# Tuning a minibinder against a DUF3846 protein

The starting design is a 69-residue minibinder that lays its first strand alongside a strand of its target, a DUF3846 domain-containing protein from Eubacteriales.

Target sequence, possibly a single domain of the protein: MKDEKIKVLALLPMELPKEIELDNTLEAMQKFVDGNIECLTFYDSGSEVILVCNDEGKLLGLPLNRPLWDGADVLAGPGFLAGCDSEGNLTSLPQSAMDFYKEKFRAFIIEI

Starting binder: NEEREGLERFELIVRAKPGMTLEEILEKLLEKVEEILEDIDADLEEMKITIKKENGEYEIKVEITAKKN

Backbone hydrogen bonds join binder Glu11, Ile13, Arg15 and Lys17 to the target stretch from Arg106 to Ile112. The binder's Phe10, Leu12, Ile13 and Val14 cover a hydrophobic surface that includes target Leu16, Phe108, Ile109, Ile110 and Ile112, and its first helix leans over part of the same surface.

Structures and outcomes here are computed rather than measured, with each verdict on binding drawn from an assessment of a predicted interface. Every variant carries mutations in the best binder so far, called the parent.

## 1. Positions 10 and 15

Changing phenylalanine 10 to methionine and arginine 15 to tyrosine gives a better predicted binder. Met10 touches target Leu16 and Phe108, as the ring did. Tyr15 keeps the arginine's backbone bonds and contacts with target Ile109 and Glu111, and also reaches target Leu64, a plausible partner for an aromatic ring. Binder Arg9 gains a salt bridge to target Glu103, though it now lies near the target's positive Arg106. Neither mutation can be credited alone, and both enter the new parent.

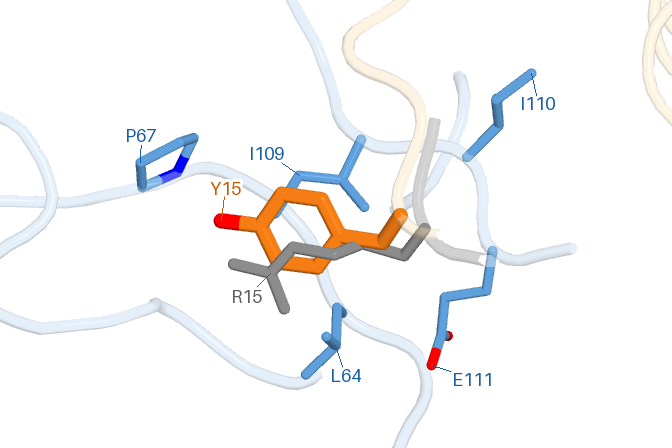
Arginine 15 (gray, old) to tyrosine (orange, new), with target Leu64, Pro67 and Ile109 to Glu111 in blue. The close-ups each come from a single predicted structure, whose polar contacts are dashed; a bond that most other predictions lack is treated as absent in the text.

## 2. Positions 9 and 12

With arginine 9 to lysine and leucine 12 to methionine, the variant ranks worse. Lys9 stays positive but loses the bridge to target Glu103, while Met12 retains leucine's partners, target Phe108 and Ile110. The backbone bond from binder Glu11 to target Arg106 also disappears, suggesting a looser end to the paired strands. The parent stays.

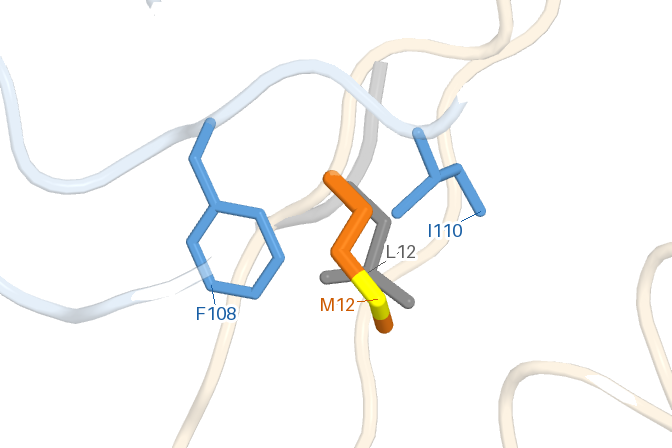
Leucine 12 to methionine, beside target Phe108 and Ile110.

## 3. Positions 16 and 29

Mutating alanine 16 to glycine and leucine 29 to phenylalanine is predicted to be very damaging. Leu29, on the helix, rests against target Ile112, whereas Phe29 only grazes it, as does either residue at 16. Binder Arg9 loses its salt bridge, and Met10 leaves target Leu16. A more flexible strand or a bulkier helix residue could be shifting the fit.

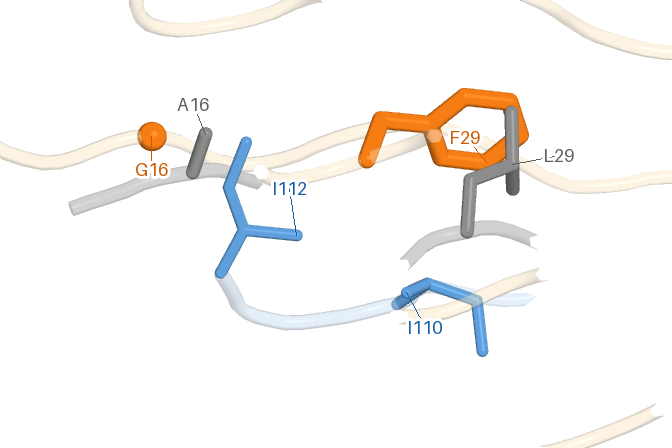
Leucine 29 to phenylalanine and alanine 16 to glycine, with target Ile110 and Ile112.

## 4. Positions 9 and 23

Arginine 9 to proline, paired with glutamate 23 to threonine, is expected to hurt. Helix position 23 has no lasting target contact in either form, so suspicion falls on the strand. Proline cannot form the salt bridge to target Glu103, and its constrained backbone may explain why binder Glu11 loses its bond to target Arg106.

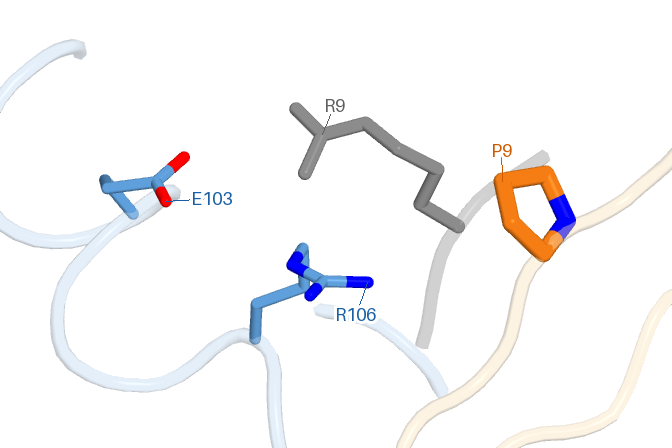
Arginine 9 to proline, near target Glu103 and Arg106.

## 5. Positions 12 and 17

Taking leucine 12 to tyrosine and lysine 17 to tryptophan makes a poorer predicted binder. Tyr12 still meets target Phe108 and Ile110, and Trp17, in the loop, keeps the backbone bond to target Ile112. Binder Tyr15 gains target Pro67, but Met10 loses both hydrophobic partners and Arg9 its bridge. The larger rings may displace that end of the strand.

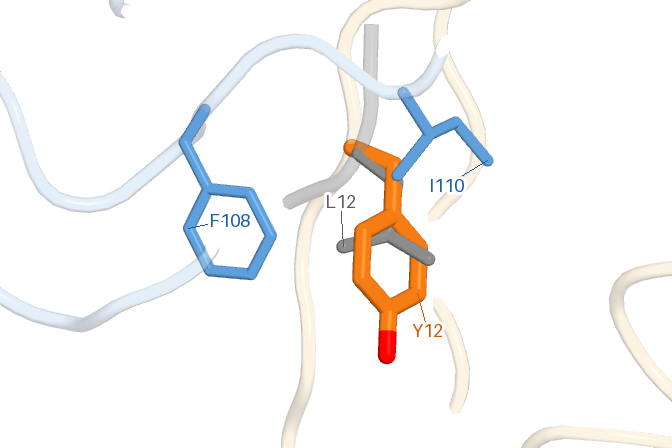
Leucine 12 to tyrosine, with target Phe108 and Ile110.

## 6. Positions 10 and 15

The variant combining methionine 10 to phenylalanine with tyrosine 15 to phenylalanine ranks worse. Both positions keep their partners, and target Arg106 even gains a contact with Phe10 and a salt bridge with binder Glu8. The contacts do not explain the decline, and the parent is retained.

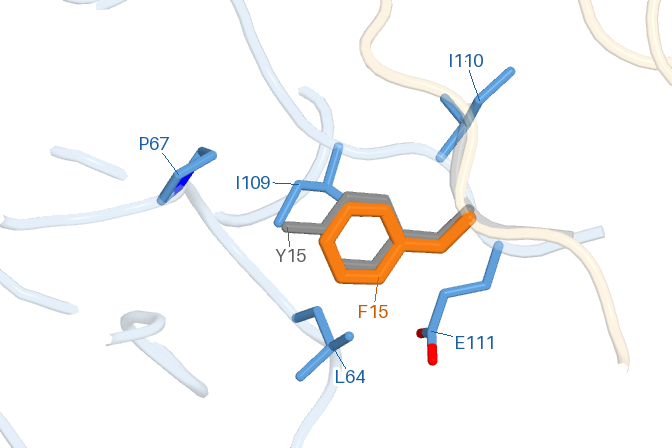
Tyrosine 15 to phenylalanine, among target Leu64, Ile109 and Glu111.

## 7. Positions 38 and 39

Switching glutamate 38 to lysine and aspartate 39 to arginine is predicted to be advantageous. Neither of the original helix residues holds a steady contact with the target. Lys38 makes none either, but Arg39 hydrogen bonds to the backbone of Met14 in a target loop. Arginine is longer than aspartate and can donate hydrogen bonds, which may account for the gain, although the double charge reversal could also contribute. Both mutations join the parent.

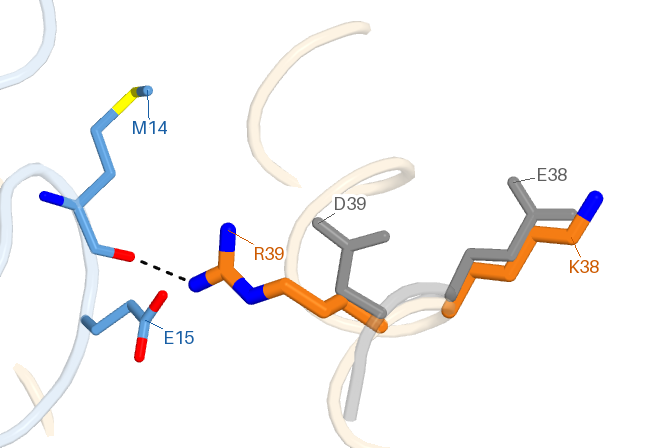
Aspartate 39 to arginine and glutamate 38 to lysine, with target Met14 and Glu15.

## 8. Positions 9 and 16

Arginine 9 to proline and alanine 16 to valine together yield a much poorer predicted binder. Valine touches target Ile112 just as alanine does. Pro9 keeps a backbone hydrogen bond to target Arg106, but the bridge to target Glu103 goes, along with binder Glu11's bond to Arg106. The pattern again suggests that proline disturbs the strand pairing.

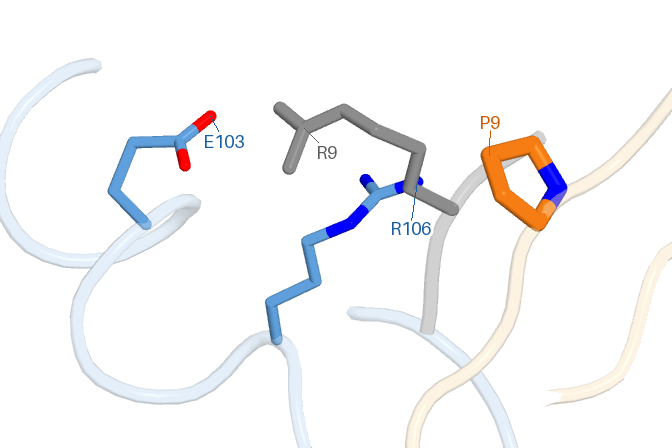
Arginine 9 to proline, alongside target Glu103 and Arg106.

## 9. Positions 10 and 25

Changing methionine 10 to phenylalanine and isoleucine 25 to valine is expected to hurt. Phe10 preserves the contacts with target Leu16 and Phe108, and the shorter Val25 still reaches target Ile112 from the helix. Binder Lys32 picks up target Met14, but Arg9 loses its bridge. A rigid ring may accommodate the neighboring arginine less well than flexible methionine does.

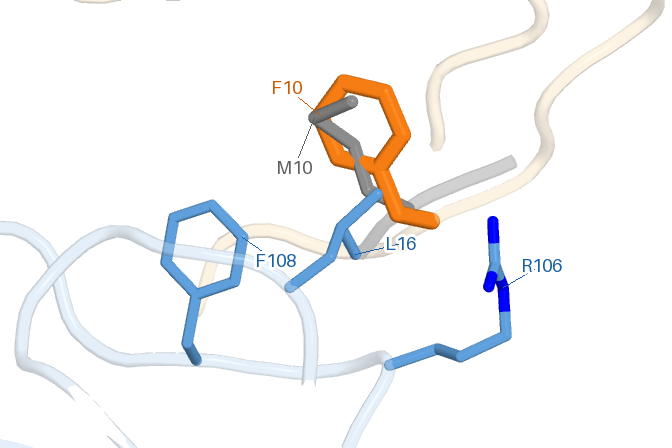
Methionine 10 to phenylalanine, with target Leu16, Arg106 and Phe108.

## 10. Positions 9 and 29

When arginine 9 to proline accompanies leucine 29 to tyrosine, the design ranks far worse. Tyr29 only skims target Ile110 and Ile112, like the leucine in this parent. The visible losses are those seen before with Pro9: the bridge to target Glu103 and binder Glu11's bond to target Arg106. Any added cost from tyrosine cannot be separated out.

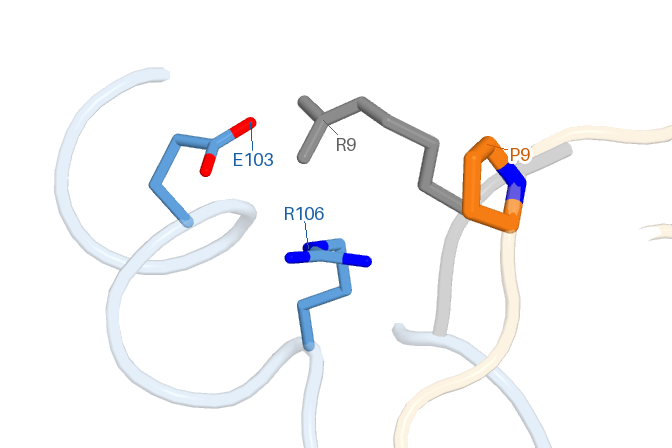
Arginine 9 to proline, shown with target Glu103 and Arg106.

## 11. Positions 9 and 39

Mutating arginine 9 to glutamate and arginine 39 to lysine is predicted to be damaging. Glu9 gives up the bridge to target Glu103 and the backbone bond to target Arg106, leaving only faint contacts. Lys39 trades the hydrogen bond to target Met14 for a salt bridge with target Glu15. That new pair apparently fails to repay the losses.

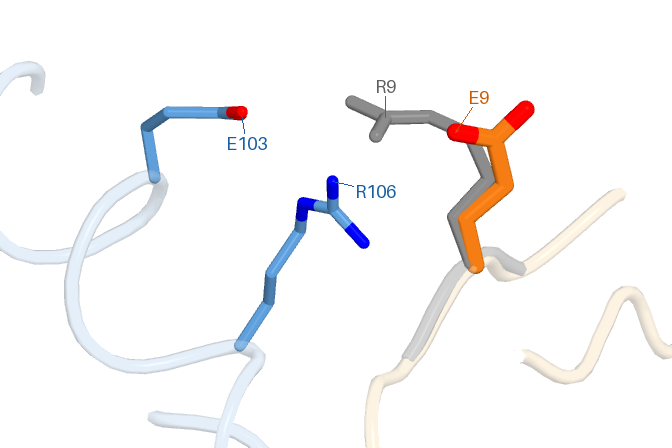
Arginine 9 to glutamate, near target Glu103 and Arg106.

## 12. Positions 9 and 16

Arginine 9 to aspartate with alanine 16 to valine is predicted to be tolerated, ranking about level with the parent, which stays. Asp9 forms a salt bridge with target Arg106 in place of the one to target Glu103, turning a like-charged neighbor into a partner and perhaps compensating for the loss. Val16 maintains the contact with target Ile112. Its presence here points to proline as the main problem in variant 8.

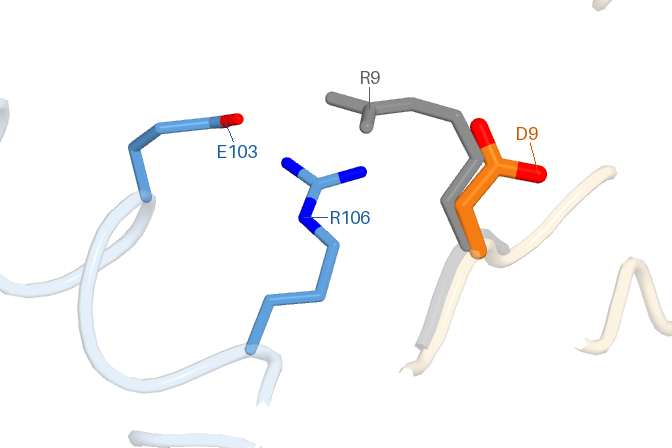
Arginine 9 to aspartate, with target Glu103 and Arg106.

## 13. Positions 9 and 12

The variant carrying arginine 9 to leucine and leucine 12 to proline is a poorer predicted binder. Uncharged Leu9 cannot bridge to target Glu103. Pro12 still touches target Phe108 and Ile110, but binder Glu11 loses its backbone bond to Phe108, and Ile13 its contact with that residue. Proline probably distorts the middle of the strand.

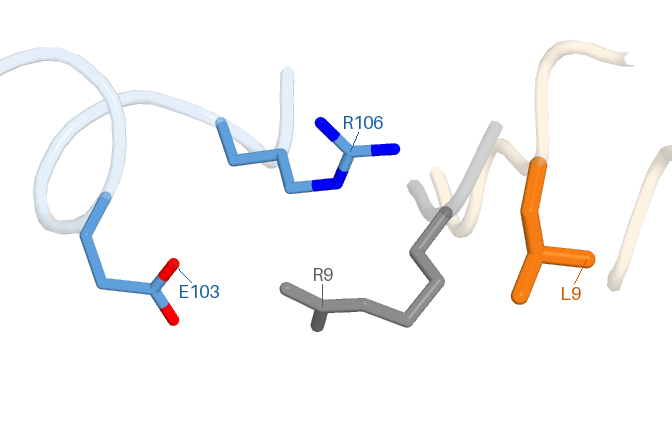
Arginine 9 to leucine, beside target Glu103 and Arg106.

## 14. Positions 10 and 39

Combining methionine 10 to phenylalanine with arginine 39 to glutamine is expected to hurt badly. Phe10 keeps methionine's partners, yet binder Arg9 again loses its bridge. The shorter Gln39 merely brushes target Met14, without the hydrogen bond. Losing polar links on both strand and helix may explain the size of the drop.

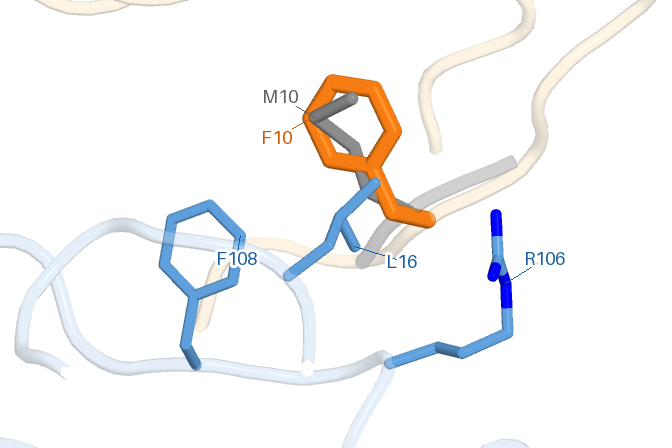
Methionine 10 to phenylalanine, among target Leu16, Arg106 and Phe108.

## 15. Positions 8 and 25

With glutamate 8 to proline and isoleucine 25 to leucine, the design ranks far worse. Pro8 remains against target Leu16, but binder Arg9's bridge and Glu11's bond to target Arg106 both vanish. Leu25, branched differently from isoleucine, largely loses touch with target Ile112. Either strand distortion or looser helix packing could be responsible.

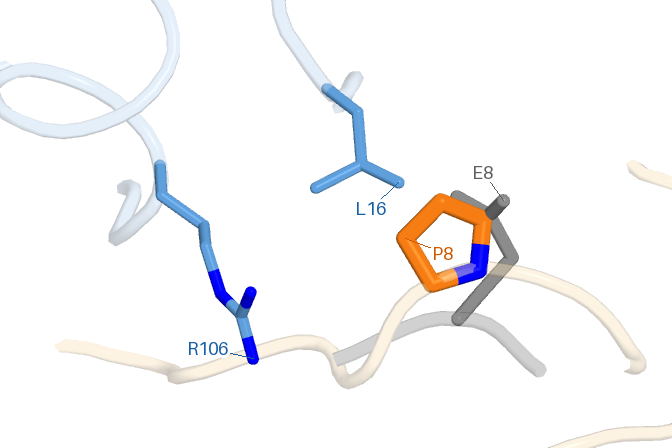
Glutamate 8 to proline, with target Leu16 and Arg106.

## 16. Positions 12 and 15

Changing leucine 12 to phenylalanine and tyrosine 15 to lysine is predicted to be severely damaging. Lys15 keeps the backbone bonds and target Ile109 but loses target Leu64 and Glu111. Phe12 retains leucine's partners, while binder Ile13 and Ile36 both lose target Phe108, as though crowded out by the new ring. Binder Glu11's bond to target Arg106 goes too.

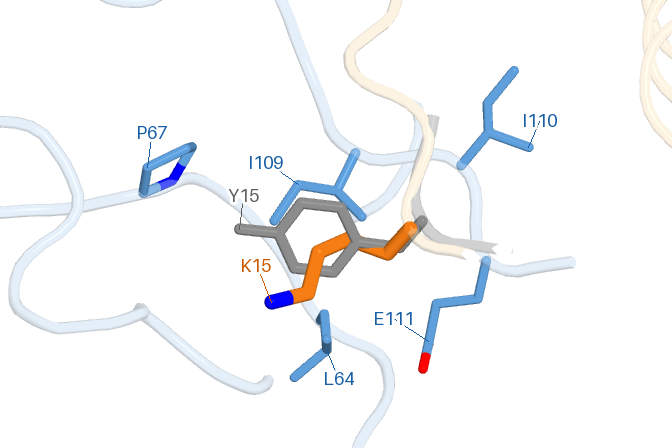
Tyrosine 15 to lysine, near target Leu64, Ile109 and Glu111.

## 17. Positions 10 and 15

Methionine 10 to phenylalanine and tyrosine 15 to phenylalanine, now in the parent carrying Lys38 and Arg39, again make a poorer predicted binder. Both positions hold their contacts, while binder Arg9 loses its bridge. Variant 6 falls behind without that loss, so the bridge is unlikely to be the whole explanation.

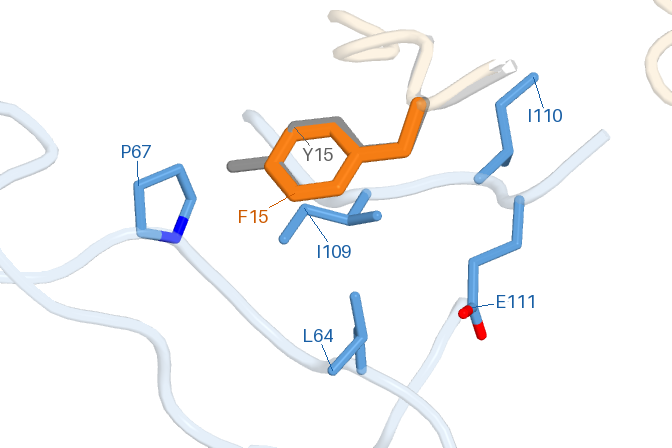
Tyrosine 15 to phenylalanine, with target Leu64, Pro67 and Ile109 to Glu111.

## 18. Positions 15 and 29

Taking tyrosine 15 to methionine and leucine 29 to methionine leaves the ranking essentially unchanged, and the parent stands. Met29, like leucine, has only glancing contact with target Ile110 and Ile112. Met15 keeps the backbone bonds and target Ile109 but drops target Leu64 and Glu111, a loss perhaps offset as binder Lys32 and Ile36 reach target Met14. Lysine sheds the same contacts in variant 16, so their loss alone probably does not explain that result.

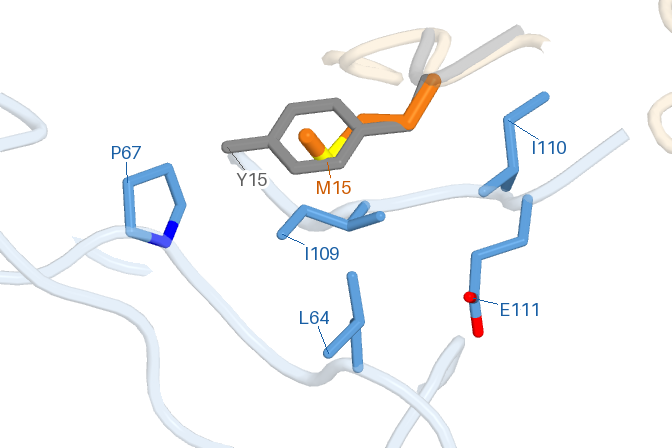
Tyrosine 15 to methionine, beside target Leu64, Ile109 and Glu111.

## The resulting design

The best design is variant 7, a far better predicted binder than the start, with a confidently modelled interface. It carries phenylalanine 10 to methionine, arginine 15 to tyrosine, glutamate 38 to lysine and aspartate 39 to arginine.

Final binder: NEEREGLERMELIVYAKPGMTLEEILEKLLEKVEEILKRIDADLEEMKITIKKENGEYEIKVEITAKKN

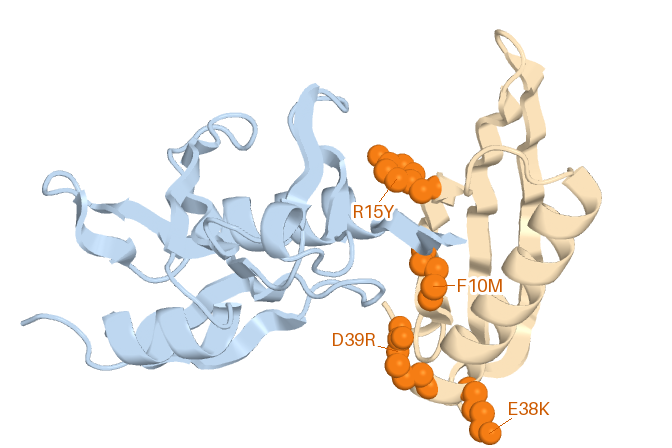
The final complex, with the target pale blue, the binder pale orange and side chains that differ from the start as orange spheres.

## What this target wants

The predictions favor a regular binder strand paired with target Arg106 to Ile112 through the backbone of positions 11, 13, 15 and 17. Aliphatic side chains, as in binder Leu12, Ile13 and Val14, suit the target's hydrophobic strand, with helix residues Ile25 and Ile36 covering target Ile112 and Phe108 respectively.

Around that core, they favor methionine at binder position 10 and tyrosine at 15, where methionine also appears tolerated. Position 9 does best with a salt bridge, from arginine to target Glu103 or from aspartate to target Arg106. Charge alone seems insufficient, since lysine and glutamate form neither. At binder position 39, the preferred residue is arginine, which reaches the backbone of target Met14.

The predictions argue against proline at binder positions 8, 9 or 12, aromatic rings at 10, 12 or 29, and glycine at 16. These mutations all come paired with another, so the firmest warnings are those that recur with several different partners: proline at 9 and phenylalanine at 10.